Designing a minibinder against holo-[acyl-carrier-protein] synthase

The binder covers a mostly helical surface of holo-[acyl-carrier-protein] synthase, where aromatic and aliphatic side chains lie among charged ones, next to a short stretch of strand. The binder has 63 residues and three helices, the second supplying most of the contacts. All structures and binding effects described here are predicted by computer, and none was measured in a laboratory.

Target sequence: MAQILGIGTDIVECLRIAQMIERHGELFITRVYTPHEIQYCQSRKAATQHFAGRWAAKEAVLKALGTGWRKGISWRDIEIRNAPGGRPSVALRGGARDVVEQLGITEMHISISHCRSHATAYALAEGPDKGSDDEEDDDELDEL

Starting binder: SADEERLIALLKKLKYLIRKYEKLKAEGKPDSDEGKEVFLEADITKLQIISGYGEEKLKQYLQ

This is the structural model for those sequences.
């Protein structure tokens, strides 16, 4: 069975994302979101809710990694993607990918939900099954 | 805990960014490229604190 290496969650008010966009404009949007994410969110009727959902997802992923924001990790290293008609998924690159590899994470799972007022997300870091290669445990029981 | 350590790190980052922005203001540079970037990063850091730990944690720190 695969090991859970971390879990993270975040919730954000959509109004606060709207305020960031109003105050900082493209500087905020391009700092946090990839071109693909911007195109997706702006194609939706409730664009701010989708931007807020991606903010919450990026924060949840970072919490699941356990490292916080640090040098070498940028917001755009964590890209939220949607399959046609399907579940959201995350692509990790740059410094975020380096941390994933360092920690032995084999898959990052996300879930996103939002309404008019709030967006929330969960992230779960999955690793390999622990102790599956330990042959020496069998020897302790019989010969002692 | 990991949550407490994350909050402390965010608060320390915010304190640094506020000091840096105040220095830029005193130098007459709040609207420079650097001033805009520091202002943005401070606001992002505030939002991270609010969304992760509640607005009251931010208010208590900024008194």
């Amino acid at each position: 069975m695969a090991q859970i290496l971390g879990i993270g969650t975040d919730i954000v008010e959509c109004l606060r994302i709207a305020q960031m966009i109003e105050r900082h404009g493209e500087l905020f949007i391009t700092r946090v979101y990839t071109p693909h994410e911007i195109q997706y969110c702006q194609s939706r009727k409730a664009a701010t809710q989708h931007f807020a959902g991606r903010w919450a997802a990026k924060e949840a992923v970072l919490k699941a990694l356990g490292t916080g924001w640090r040098k070498g990790i940028s917001w755009r290293d964590i890209e939220i993607r949607n399959a046609p008609g399907g579940r959201p998924s995350v692509a990790l690159r740059g410094g975020a990918r380096d941390v994933v590899e360092q920690l032995g994470i084999t898959e990052m799972h996300i879930s996103i939900s939002h309404c008019r007022s709030h967006a929330t997300a969960y992230a779960l870091a999955e690793g390999p099954d622990k102790g599956s290669d330990d042959e020496e445990d069998d020897d302790e029981l019989d010969e002692l | 805990s990991a949550d407490e350590e994350r909050l402390i790190a965010l608060l320390k980052k915010l304190k640094y960014l506020i000091r840096k922005y105040e220095k830029l203001k005193a130098e007459g540079k709040p609207d420079s490229d650097e001033g805009k970037e520091v202002f943005l990063e401070a606001d992002i850091t505030k939002l991270q604190i609010i969304s992760g730990y509640g607005e009251e944690k931010l208010k208590q720190y900024l008194q």

Each design is made from, and compared with, the best one so far, called the template. Mutated residues belong to the binder, and the residues they touch belong to the target.

In helix 2, L47 rests against R16 and W55. What does L47→E do?

Result: Predicted affinity decreases sharply, and no reliable bound arrangement emerges. Burying a carboxylate beside the tryptophan probably costs more than the nearby arginine can repay.

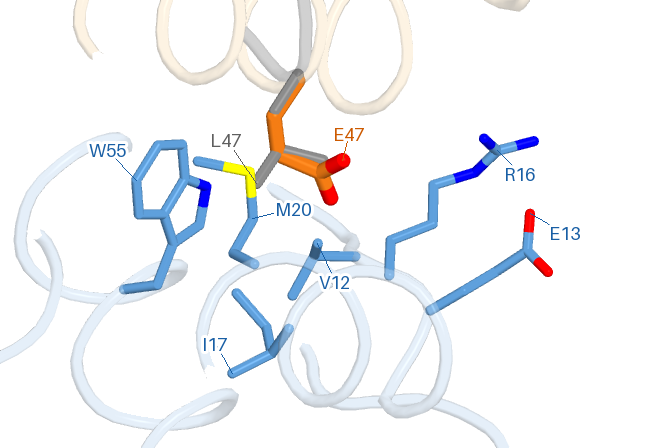
L47→E overlaid on the template's pose near target R16 and W55, with the old side chain gray, the new one orange and target residues blue. In every panel, a dashed line is a polar contact in that particular model; some don't hold up in repeat predictions, and the text doesn't count them.

E37, also in helix 2, forms a salt bridge with R31. How does E37→S fare?

Result: The mutation is expected to help, and this design becomes the template. Serine gives up the bridge and only grazes L27. The contacts do not explain the gain, though the bridge may have been redundant because binder E41 also pairs with R31.

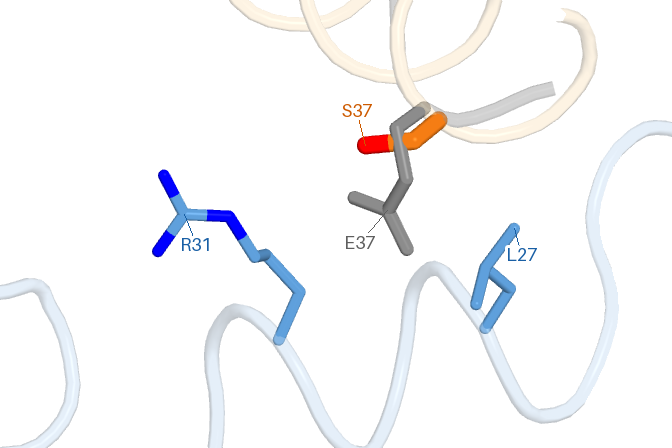
E37→S with target L27 and R31.

The backbone of G52, at the end of helix 2, hydrogen-bonds to D10 and K63. What follows from G52→E?

Result: Predicted binding is much weaker. Glutamate lies against K63, but both backbone bonds disappear. Glycine likely permits a close approach that a larger residue obstructs.

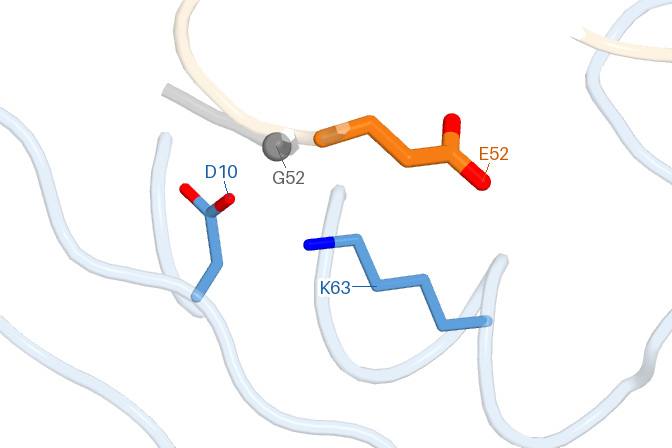
G52→E with target D10 and K63.

Neighboring S51 hydrogen-bonds to D10 and W55 and touches V12. What is the effect of S51→N?

Result: This is expected to be a far weaker binder. Asparagine keeps D10 and V12 but trades the W55 bond for one to the I11 backbone, while binder F39 loses contact with R23. The larger side chain may fit awkwardly, although these changes alone do not establish the cause.

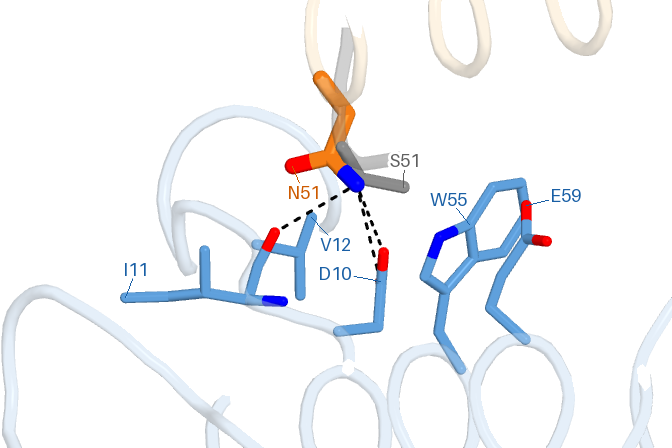
S51→N with target D10, I11, V12 and W55.

What about I8→A + E22→N + E27→Q + S51→N? The first three sit in helix 1 without lasting target contacts, while S51 touches D10, V12 and W55.

Result: Predicted affinity decreases. The helix 1 replacements stay off the target, and N51 again swaps W55 for the I11 backbone. Asparagine is the likeliest cause, given its effect alone.

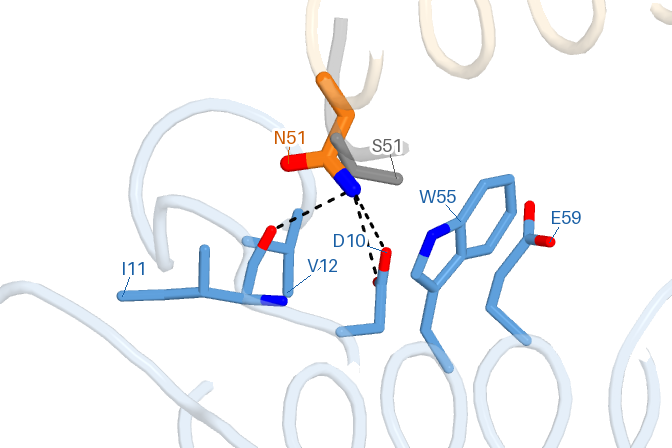
S51→N with target D10, I11, V12 and W55.

How does F39→S + E41→D + S51→N + Q60→E compare? In helix 2, F39 leans on R23 and H24, E41 pairs with R31, and S51 meets D10, V12 and W55. Q60 in helix 3 has no steady partner.

Result: Predicted binding is about the same, and the template stays. S39 brushes H24, D41 keeps the bridge, N51 touches only V12, and binder S37 gains a hydrogen bond to R31. The penalty for asparagine evidently depends on context, and lost hydrogen bonds alone cannot explain it.

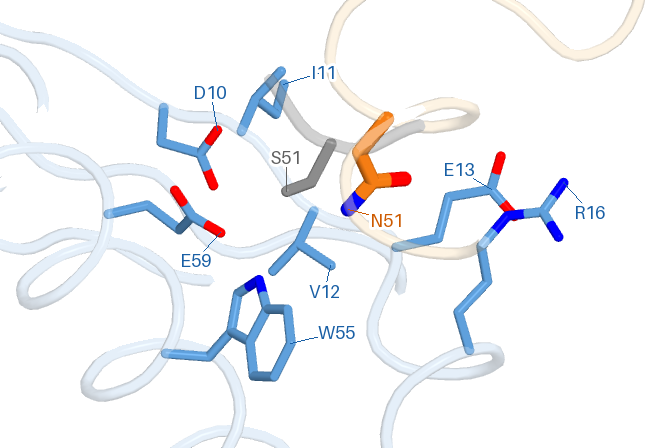
S51→N with target D10, V12 and W55.

E5 in helix 1 pairs with R70, K36 in helix 2 grazes L27, F39 contacts R23 and H24, and L47 contacts R16 and W55. What does E5→D + K36→R + F39→S + L47→F do?

Result: The combination is predicted to weaken binding greatly. The shorter D5 loses R70. F47 additionally reaches V12 and I17, but binder Q48 loses W55 and binder E55 loses its salt bridge to R16. The ring may crowd the site, though no mutation is isolated here.

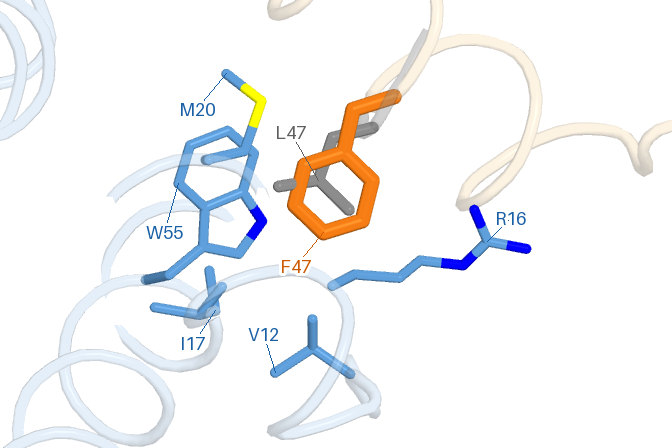
L47→F with target V12, R16, I17 and W55.

Where does A9→M + K15→T + V38→A + F39→S lead? A9 in helix 1 touches W69 and F39 touches R23 and H24, whereas K15 and V38 have no steady target contact.

Result: Predicted affinity is essentially unchanged, so nothing is carried forward. M9 still meets W69, and S39 only skims H24. The aromatic ring at 39 seems dispensable.

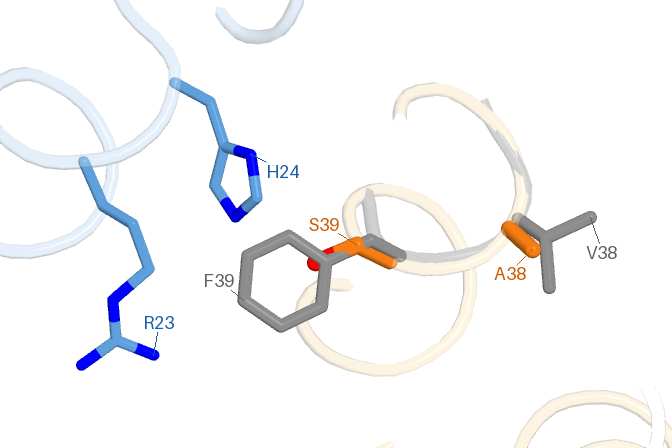
F39→S + V38→A near target R23 and H24.

S51 uses its hydroxyl-bearing side chain against D10, V12 and W55. What happens with S51→T?

Result: It is expected neither to help nor to hurt, and serine stays. Threonine keeps the D10 bond and V12 contact but loses the W55 bond, suggesting that this bond is not essential.

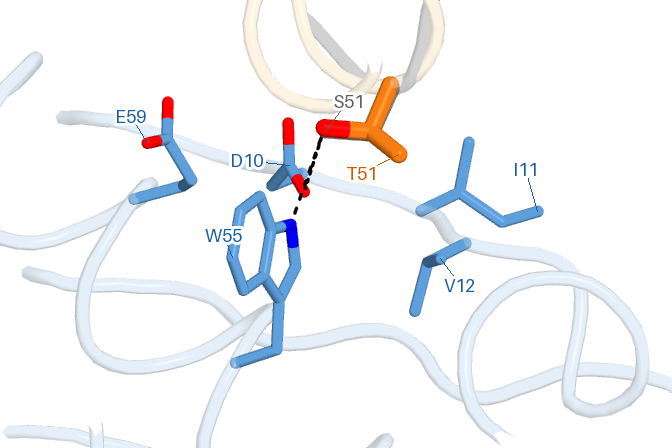
S51→T with target D10, V12 and W55.

What comes of E5→L + F39→Y + L47→F + E55→L? E5 pairs with R70, and E55 in helix 3 pairs with R16. F39 lies on R23 and H24, and L47 on R16 and W55.

Result: Predicted binding is far weaker. Both salt bridges vanish, and Y39 retains only H24. F47 spreads onto V12, I17 and M20, while binder I50 loses R16 and binder S51 loses its D10 bond. Lost charge pairs and crowding could both contribute.

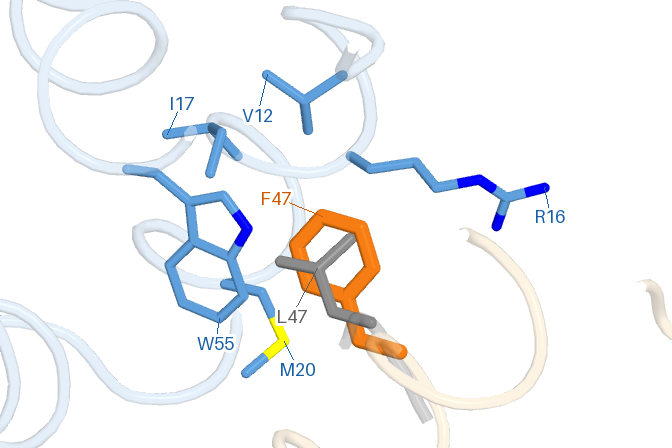
L47→F with target V12, R16, I17, M20 and W55.

How does L47→M, on its own, affect the position that meets R16 and W55?

Result: It is expected to hurt. Methionine keeps both partners and adds I17, M20 and F28, so touching more residues is no guarantee of improvement. Leucine's compact, branched shape probably fits better.

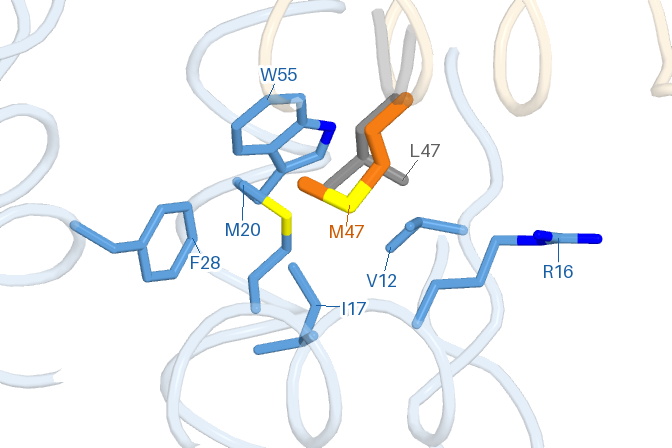
L47→M with target R16, I17, M20, F28 and W55.

E41 forms the template's salt bridge to R31. What does the charge reversal E41→K do?

Result: Predicted affinity holds about level, and the template is kept. Lysine lies against R31 despite their like charges, and binder I44 gains contact with that arginine. The new packing may offset a bridge that was worth little.

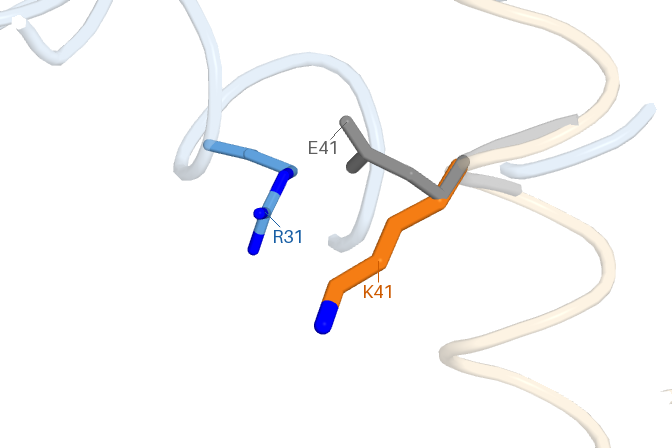
E41→K with target R31.

R6 in helix 1 pairs with E59 and rests on W69. In helix 2, K36 brushes L27, I44 contacts F28 and W75, and L47 contacts R16 and W55. How does R6→Y + K36→R + I44→D + L47→K fare?

Result: A much weaker binder is expected, with no dependable placement on the target. Putting charges at two hydrophobic positions is a plausible cause, but losing R6 may also matter.

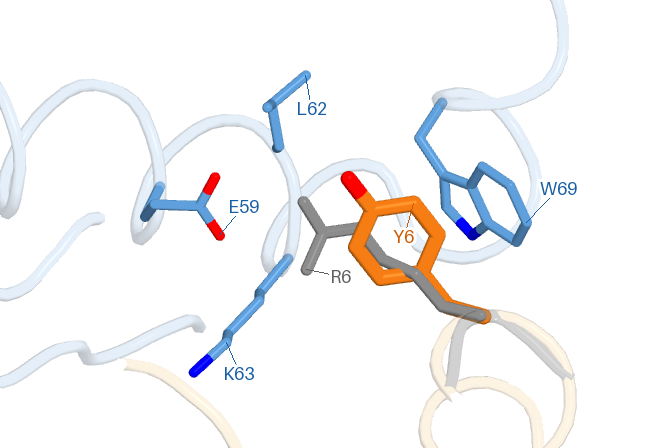
R6→Y overlaid on the template's pose near target E59, K63 and W69.

What is the effect of A9→M + L11→H + P30→A + F39→S? A9 touches W69, and F39 touches R23 and H24. L11 in helix 1 and P30 in a loop make no lasting target contact.

Result: Predicted affinity increases, and all four mutations enter the template. M9 keeps W69, S39 grazes H24, and H11 and A30 stay clear of the target. A9→M + F39→S brought no gain with other companions earlier, so the contacts leave this improvement unexplained.

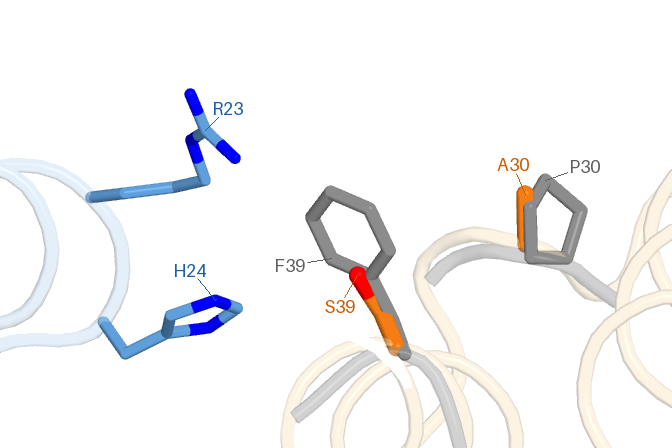
F39→S + P30→A, shown with target R23 and H24.

In this template L47 still lies against R16 and W55. What does L47→A do?

Result: It is predicted to weaken binding substantially. Alanine touches R16, M20 and W55, but binder S51 loses its W55 bond and binder G52 loses both backbone bonds. Leucine's volume may hold this end of the helix in position.

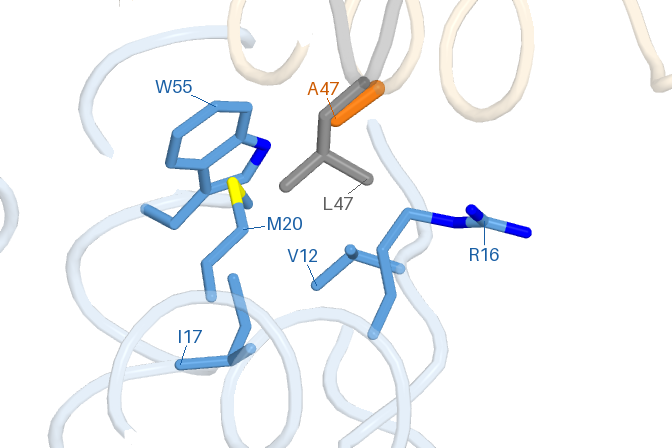
L47→A with target R16, M20 and W55.

How does A2→I + R6→N + E41→L + Y53→R compare? A2 in helix 1 touches G66, R6 meets E59 and W69, E41 pairs with R31, and Y53 in helix 2 skims K63.

Result: Predicted binding is weaker. I2 adds T67, L41 rests on R31, and R53 has no steady partner. N6 touches G68 and bonds to the W69 backbone but gives up E59, and binder Q48 also loses its hydrogen bond to E59. Leaving that glutamate without these partners may contribute.

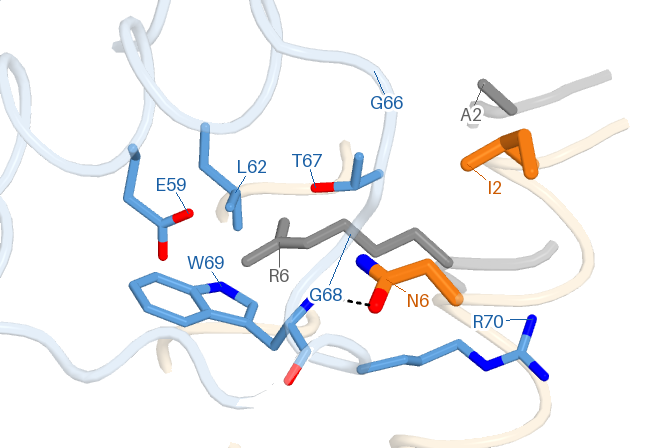
R6→N + A2→I with target E59, G66, T67, G68 and W69.

I44 sits against the rings of F28 and W75. What follows from I44→R?

Result: Predicted affinity decreases. Arginine touches W55 and W75 but leaves F28. A long, charged side chain probably fills this aromatic patch less well than isoleucine.

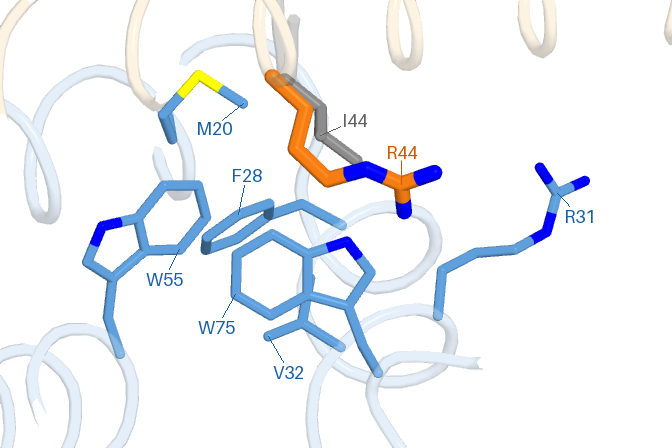
I44→R with target F28, W55 and W75.

What about K36→N + L40→F + E41→W + S51→P, all in helix 2? K36 grazes L27, L40 nestles among H24, L27, F28 and R31, E41 pairs with R31, and S51 meets D10, V12 and W55.

Result: The set is expected to hurt badly. F40 adds M20 and W41 reaches W75, but P51 touches only R16, and binder G52 loses both backbone bonds. Proline may distort the helix end, though the added rings could share the blame.

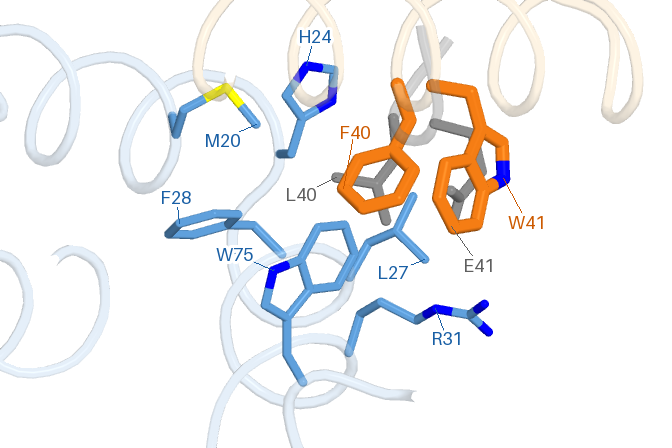
L40→F + E41→W with target M20, H24, L27, F28, R31 and W75.

The best design carries A9→M + L11→H + P30→A + E37→S + F39→S. It has a confidently modelled interface and is expected to be a much stronger binder than the starting design.

Final binder: SADEERLIMLHKKLKYLIRKYEKLKAEGKADSDEGKSVSLEADITKLQIISGYGEEKLKQYLQ

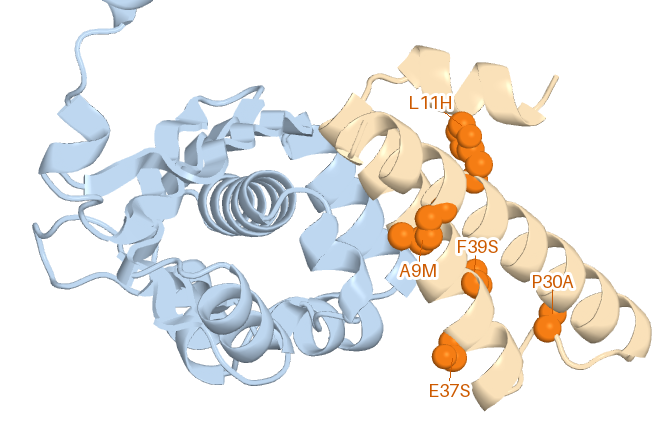
The final complex, with the target pale blue, the binder pale orange and side chains that differ from the start as orange spheres.

The predictions favor a hydrophobic face on binder helix 2, with leucine at 47 against target R16 and W55, and isoleucine at 44 against F28 and W75. They also favor a small hydroxyl side chain at 51 beside target D10, and glycine at 52, whose backbone reaches D10 and K63.

The best model also keeps binder L40 on target F28, D43 paired with R23, Q48 and R6 with E59, E5 with R70, and E55 with R16, although none of these was tested alone. At the edge, serine suits binder positions 37 and 39, and position 41 tolerates either charge. The predictions argue against charges at 44 or 47, resizing L47, enlarging G52, and probably asparagine or proline at 51.